The target is an IS200/IS605 family transposase from Chitinophagaceae.

Target sequence: MGHTLNKSWIHVVWSTKKRQPFILPEIERYLYSELARLFEDQGCQLLALNGMPDHIHALIGPRLDRAVSDTMHRVKGASAHWMNRQSVPGGPFAWQTGYAVISVSHDIVRRVVGYIEHQKEHHQKIVFAQEWAQYEALGATWP

Starting minibinder: QEDLLLPLLPPEWIEILLELAAEALRSIFGAALDDDDDDDDDDLVDKMREYVSDVYFYDDDRDGPVEIPVDPEEVVRRALERQ

The predicted pose of the binder on its target:
């Protein structure tokens, strides 16, 4: 037990059902707070959590006395239930079957954290570029 | 009501995870893709292969988690397609 202080980091990725964009801006931060609470209740250290409207990335330090699959089963199940109580648009919320697990070495963990934390920046950058091109097509200029 | 699918094709959930893994791989290592230097492409591809050689997909619809093998070359191939 004591020699297990060097925890493996695990990058977990999973999607909404059929990658539907159920995780809208209005509920996103509440869902992320609930996911963080659920991982913490499972005894997992959460290093990063972010996503897009259709998927989630989490970087966790799992428990040595519990399989990652048990943790994910509980987190996905409880968060789907939670989402359905929030009256999300488009009908019942569901996660897609499955999730990906990637073991993350100490030498690249910071790169993975950076990727996860910048998910929104990537998305905002794309939306801004598309929005700007639309304005230019209309002949509009911003001050 | 819609499972017209044949078991010979990858299930939709596998396809989704392959796409997400490839997106992650491209973004995690994508800083090197901004270079015009063609010599770095082989090193980048090798790093991508090493990263996804330790990736697993889990089927969580069953009466217990089932680990599904991942073809690392398929993930790398998808990551490189989106350049």

All structures and effects on binding described here are computed, not measured.

## Mutant 1: positions 19, 24 and 57

The binder's Glu19 changes to Ile, Ala24 to Leu and Phe57 to Tyr. In the first helix, Glu19 forms a salt bridge with target Arg19 and Ala24 touches target Tyr115; in the strand, Phe57 rests on target Ala100.

According to the prediction, the binder holds the target about as well as before, so the starting design remains the incumbent. The pose shifts: Ile19 lies against the arginine, Tyr57 keeps the alanine contact, and Leu24 reaches target His11, Val13 and Ala100 through Ile102. New nonpolar contact may offset the loss of salt bridges to target Arg19 and Lys18.

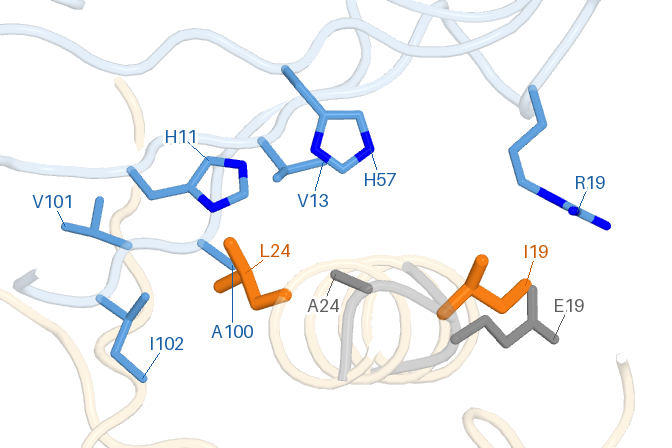
Ala24 to Leu and Glu19 to Ile near target His11, Val13, Arg19 and Ile102, with old side chains gray, new ones orange and target residues blue. Each close-up shows one of several predicted models, with close polar atoms joined by dashes; some don't hold up in repeat predictions, and the text doesn't count them.

## Mutant 2: positions 51, 54 and 58

The binder's Tyr51 changes to Ile, Asp54 to Pro and Tyr58 to Arg. Tyr51, in the second helix, hydrogen-bonds to target His11 and nestles against Ile102, Ile108 and Val112. Loop residue Asp54 hydrogen-bonds to target Ser103, while Tyr58 pairs its backbone with target Tyr99 and touches Val101.

Predicted binding is far weaker than the incumbent's. No reliable pose emerges, so the cause is uncertain, though two aromatic rings are gone and proline cannot donate a backbone hydrogen bond.

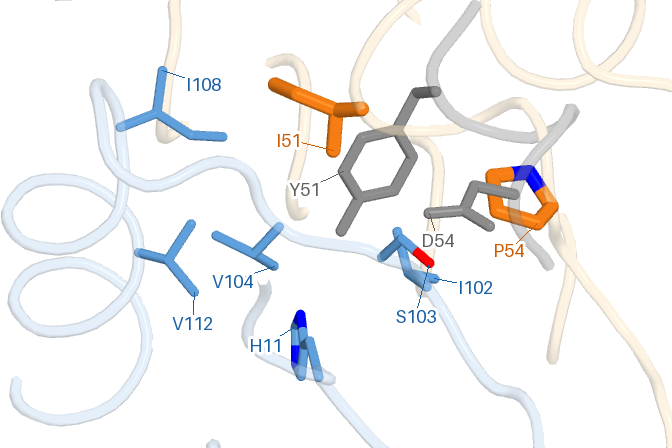
Tyr51 to Ile and Asp54 to Pro, with target His11, Ile102, Ser103 and Ile108.

## Mutant 3: positions 51, 58 and 59

The binder's Tyr51 and Tyr58 both change to Ile, and Asp59 to Asn. The tyrosines meet the target around Ile102 and Tyr99 respectively, whereas Asp59, in the strand, only grazes target Thr97.

The combination is predicted to be strongly unfavorable for binding. Ile51 retains only target Ile108. Ile58 keeps its pairing with target Tyr99 but loses Val101, and Asn59 stays peripheral. Isoleucine probably lacks the reach of the rings it replaces.

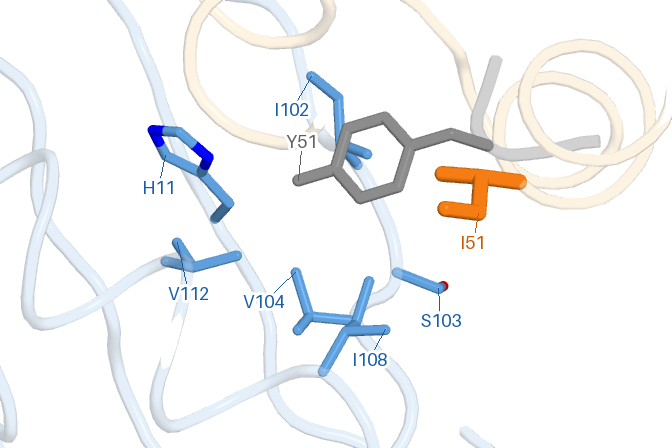
Tyr51 to Ile, with target His11, Ile102, Ile108 and Val112.

## Mutant 4: position 54

The binder's Asp54 changes to Gly. The aspartate sits just before the strand and engages target Ser103 through both backbone and side chain.

Modeling suggests that the binder loses affinity. The backbone hydrogen bond survives, but the other contacts with the serine disappear. In this design, their loss or the added flexibility of glycine may explain the cost.

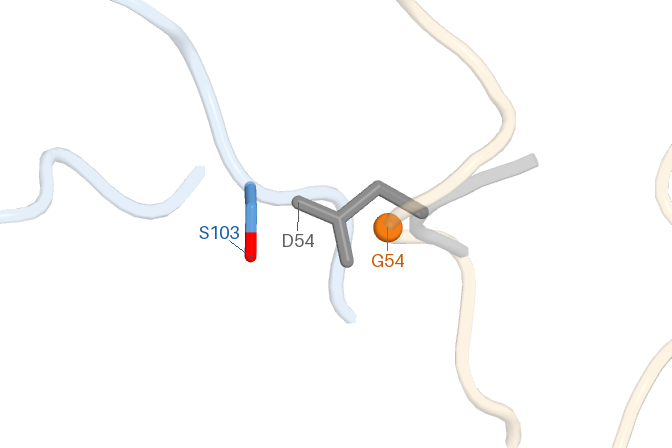
Asp54 to Gly beside target Ser103.

## Mutant 5: position 37

The binder's Asp37, in an acidic loop with no steady target contact, changes to Gly.

The prediction leaves the binder about as good at holding the target, and the incumbent stays. Gly37 also makes no lasting contact, which probably explains why removing this charge matters little.

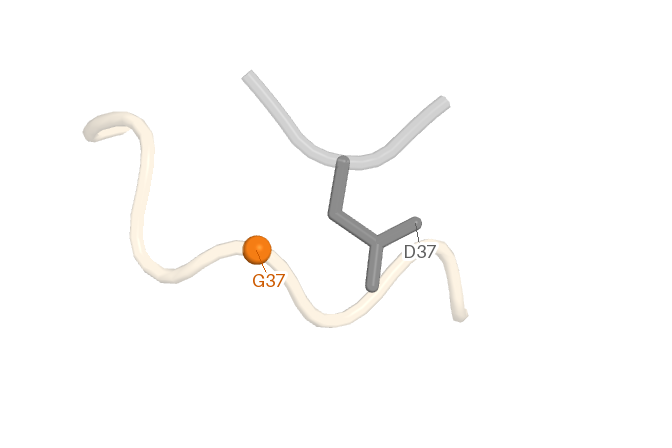
Asp37 to Gly, with no target residue near enough to draw.

## Mutant 6: positions 24, 29 and 56

The binder's Ala24 changes to Phe, Phe29 to Tyr and Tyr56 to Val. Ala24 touches target Tyr115, Phe29 brushes target Arg111, and Tyr56 pairs its backbone with target Val101.

Computed binding strength falls far below the incumbent's. Tyr29 and Val56 behave like their predecessors, but Phe24 now meets target His11 and Ile102. The pose shifts, and the first helix loses hold of target Lys18. A rigid ring at 24 may displace the helix, although that change is not tested alone.

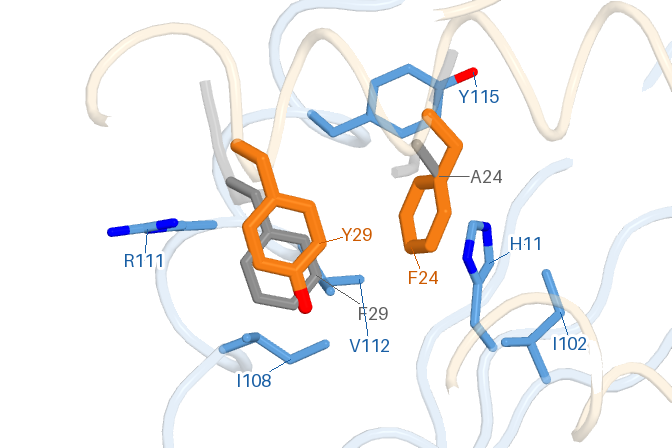
Ala24 to Phe and Phe29 to Tyr near target His11, Ile102, Arg111 and Tyr115, with the old binder laid onto the new pose.

## Mutant 7: position 10

The binder's Pro10 changes to Asn. It lies in the loop before the first helix and has no stable contact with the target.

The change is predicted to favor binding, and this mutant becomes the incumbent. Asn10 makes no steady contact either, and binder Asp54 actually loses its bonds to target Ser103. The contacts do not explain the gain.

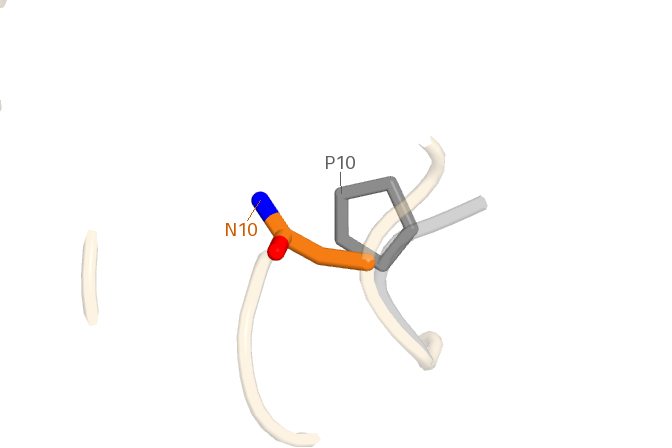
Pro10 to Asn, with no target residue close enough to show.

## Mutant 8: positions 30, 51 and 53

The binder's Gly30 changes to Pro, Tyr51 to His and Ser53 to Pro. Neither helical Gly30 nor loop residue Ser53 steadily touches the target. Tyr51 bonds to target His11 and, in this incumbent, contacts Val104 as well as Ile102, Ile108 and Val112.

Modeling suggests a large loss of affinity. In a shifted pose, Pro30 meets target Arg111 and Pro53 meets Ile102, which His51 hardly reaches. Binder Leu20 leaves target Arg19 and His55. The prolines may distort the backbone, compounding the loss of the tyrosine.

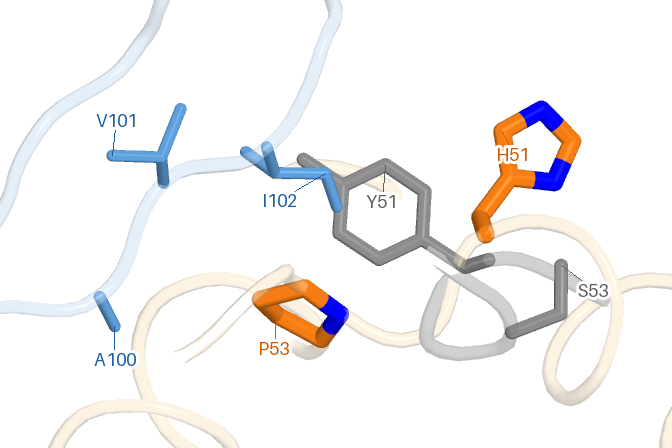
Tyr51 to His and Ser53 to Pro near target Ala100, Val101 and Ile102, with the old binder laid onto the new pose.

## Mutant 9: position 51

The binder's Tyr51 alone changes to His, replacing the ring that spans target His11 and the hydrophobic patch around Ile102.

According to the prediction, the binder becomes worse at holding the target. His51 keeps target Ile102, Val104 and Ile108, but loses Val112 and the bond to His11. The smaller, more polar ring seems unable to span the site, and a restored backbone bond between binder Asp54 and target Ser103 does not compensate.

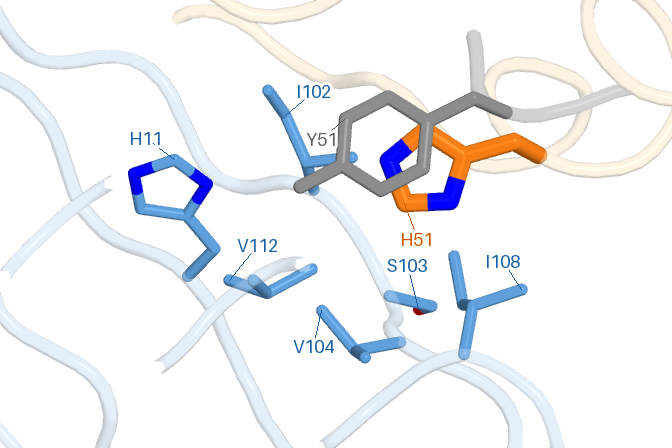
Tyr51 to His, with target His11, Ile102, Val104, Ile108 and Val112.

## Mutant 10: position 57

The binder's Phe57, the strand residue resting on target Ala100, changes to Asn.

Predicted binding is much weaker than the incumbent's, and the complex cannot be placed with confidence. A small polar amide is probably a poor substitute for a broad nonpolar ring over the alanine's methyl group.

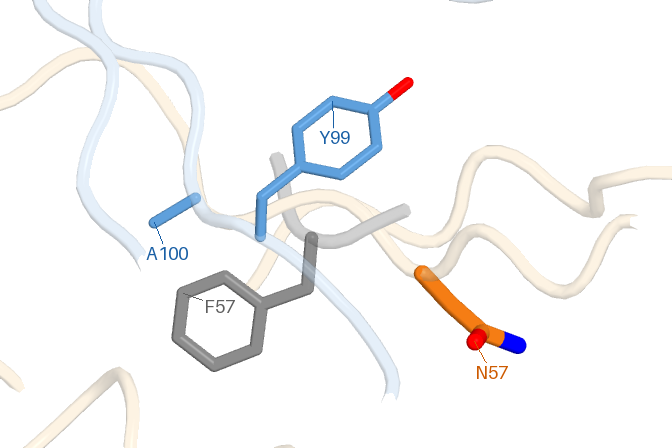
Phe57 to Asn near target Tyr99 and Ala100, with the mutant laid onto the earlier design's pose.

## Mutant 11: positions 17, 23 and 51

The binder's Leu17 changes to Val, Glu23 to Lys and Tyr51 to Ile. In the first helix, Leu17 lies against target Gly98 and Tyr99, and Glu23 forms a salt bridge with target Arg19. Tyr51 covers the patch around target Ile102.

Together the changes are computed to be highly unfavorable. Val17 has no steady contact, Lys23 merely skims target His55 and His57, and Ile51 only grazes Ile102. Shorter side chains and a reversed charge near the arginine could all contribute.

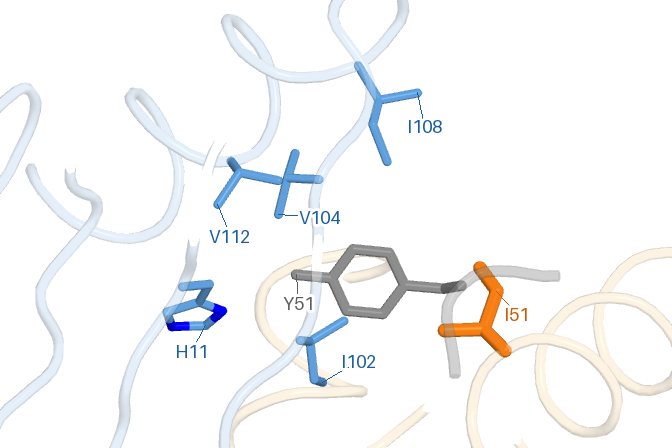
Tyr51 to Ile, with target His11, Ile102, Val104, Ile108 and Val112.

## Mutant 12: positions 17, 33 and 51

The binder's Leu17 changes to Glu, Leu33 to Phe and Tyr51 to Met. Leu17 contacts target Gly98 and Tyr99, Tyr51 bridges target His11 and the hydrophobic patch, and helical Leu33 has no regular partner on the target.

In the model, the binder loses much of its affinity. The pose shifts, Glu17 only skims target Thr97 through Ala100, Phe33 stays clear, and Met51 keeps just Ile102. A charge at 17 and a flexible chain at 51 probably both fit poorly.

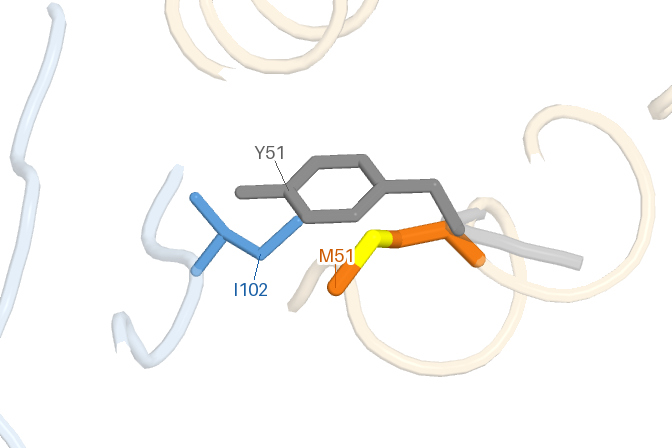
Tyr51 to Met beside target Ile102, with the old binder laid onto the new pose.

## Mutant 13: position 57

The binder's Phe57 changes to Val, putting a short branched side chain where the ring meets target Ala100.

The prediction makes the binder worse at holding the target, though less severely than Asn57 does. Val57 loses the alanine and only brushes target Tyr99. Valine is nonpolar and suits a strand, but appears too short here.

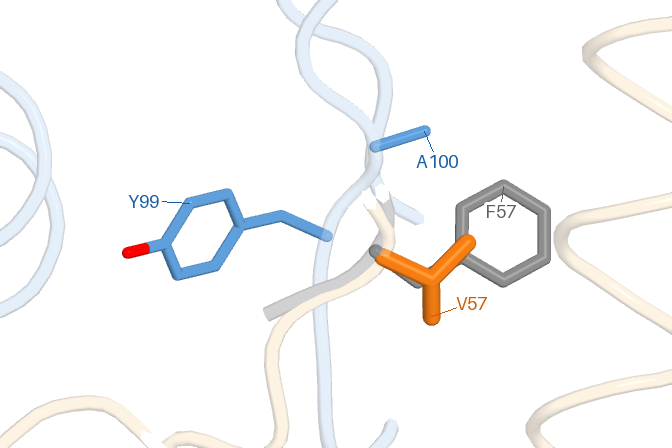
Phe57 to Val, with target Tyr99 and Ala100.

## Mutant 14: positions 28, 33 and 51

The binder's Ile28 changes to Phe, Leu33 to Glu and Tyr51 to Phe. Ile28, in the first helix, leans on target Arg111 and Tyr115, while Leu33 makes no steady contact. Tyr51 bonds to target His11 from the hydrophobic patch.

Modeled binding strength is lower than the incumbent's. Phe28 adds target Val112 and Glu33 stays clear, but Phe51 retains only Ile102. The missing hydroxyl may help seat the ring, although the bulkier Phe28 could also be crowding it.

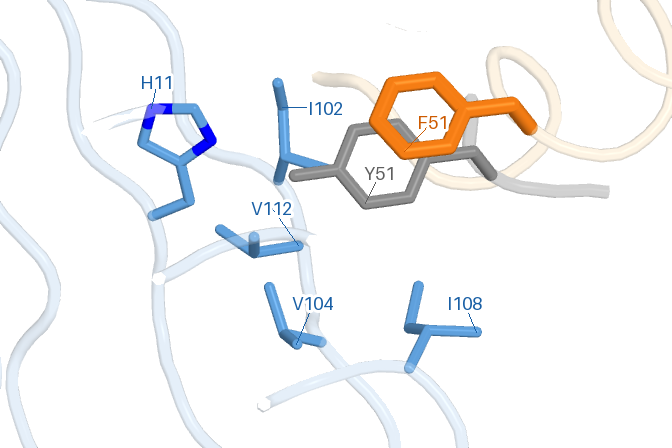
Tyr51 to Phe, with target His11, Ile102, Val104, Ile108 and Val112.

## Mutant 15: position 51

The binder's Tyr51 changes to Gln, removing the ring that contacts target His11, Ile102, Val104, Ile108 and Val112.

The change is predicted to be unfavorable. Gln51 holds only target Ile102 and, although capable of hydrogen bonding, makes no bond to His11. A flexible polar chain apparently cannot replace the ring's nonpolar surface.

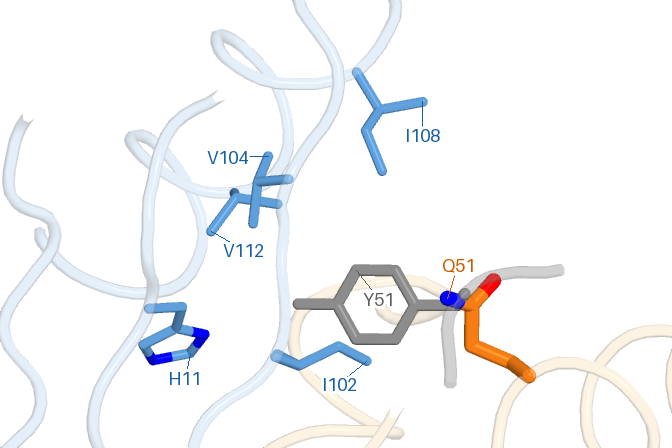
Tyr51 to Gln, with target His11, Ile102, Val104, Ile108 and Val112.

## Mutant 16: positions 13, 51 and 74

The binder's Trp13 changes to Pro, Tyr51 to His and Glu74 to Val. Trp13, early in the first helix, covers target Gln96, Thr97 and Gly98. Tyr51 occupies its site beside target His11, and Glu74, in the third helix, has no steady contact.

Modeling suggests reduced affinity. Pro13 scarcely reaches the target loop and Val74 stays clear. His51 now hydrogen-bonds to target Ser105 and touches Ile108. These new bonds seemingly do not repay the lost aromatic contacts.

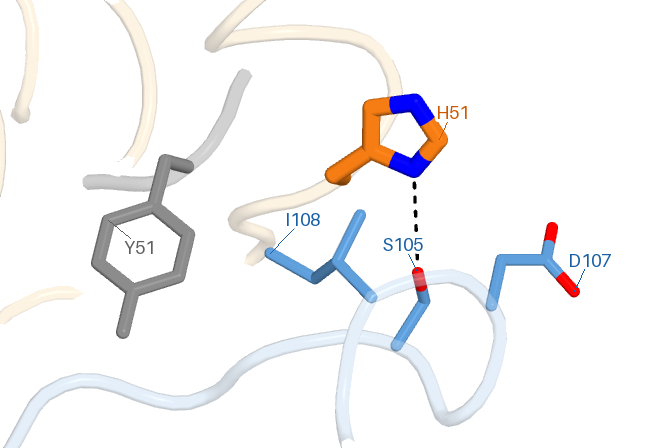
Tyr51 to His near target Ser105, Asp107 and Ile108, with the old binder laid onto the new pose.

## Mutant 17: positions 24, 54 and 56

The binder's Ala24 changes to Ser, Asp54 to Gly and Tyr56 to Val. Ala24 touches target Tyr115, Asp54 by now only skims target Val101 through Ser103, and Tyr56 pairs its backbone with Val101.

According to the prediction, the binder holds the target better, and this mutant becomes the incumbent. Ser24 keeps the Tyr115 contact, Gly54 brushes Val101, and Val56 preserves the pairing. Glycine may be tolerated now because the aspartate's bonds are already gone. The contacts do not account for the gain, and no single change can be credited.

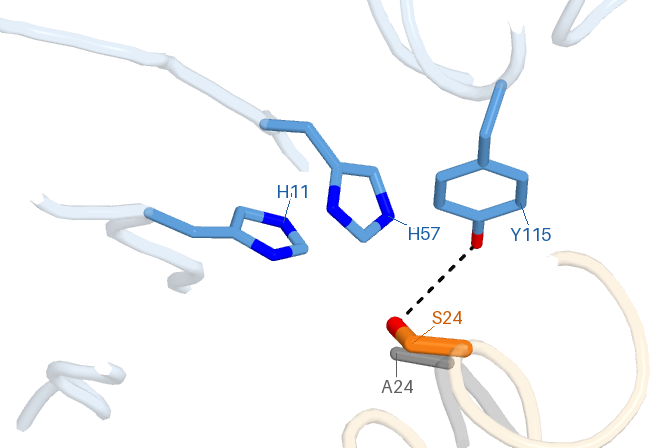
Ala24 to Ser, with target His11, His57 and Tyr115.

## Mutant 18: position 27

The binder's Ser27, which touches target Tyr115 from the first helix, changes to His.

Predicted binding is about level with the incumbent's, and the change is not kept. His27 meets the same tyrosine and gains no new partner, suggesting room for a larger side chain but little reward.

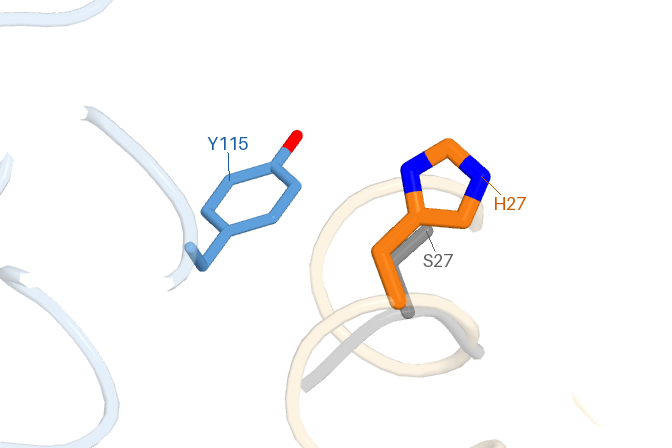
Ser27 to His beside target Tyr115.

## The resulting design

Mutant 17 is the best overall and is predicted to bind better than the start, with a confidently modeled interface. It carries Pro10 to Asn, Ala24 to Ser, Asp54 to Gly and Tyr56 to Val.

Final sequence: QEDLLLPLLNPEWIEILLELAAESLRSIFGAALDDDDDDDDDDLVDKMREYVSGVVFYDDDRDGPVEIPVDPEEVVRRALERQ

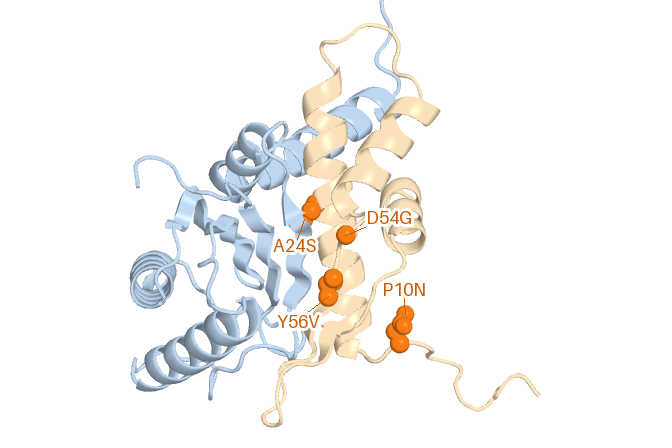
The whole final complex, with the target pale blue, the binder pale orange and side chains that differ from the start as orange spheres.

## What the target wants

The predictions favor a binder strand paired with target Tyr99 and Val101, with a helix alongside. The best-supported side chains are binder Tyr51, which bonds to target His11 while covering the patch around Ile102, and an aromatic at 57 over target Ala100. Position 56 pairs through its backbone and accepts valine.

Other favored features rest on combined changes or modeled contacts alone. Binder Trp13, Ile16, Leu17, Leu20, Ile28 and Tyr58 supply nonpolar surface, while acidic residues at 12, 19 and 60 meet target Lys18, Arg19 and Lys76 respectively. Small residues suit 24, beside target Tyr115, although leucine is tolerated in one combination. Position 27 is permissive, and the choice at 54 depends on context.

The predictions argue against replacing Tyr51 or putting a small or polar residue at 57. More tentatively, they disfavor shrinking 13, 17 or 58, phenylalanine at 24, and new prolines near the interface.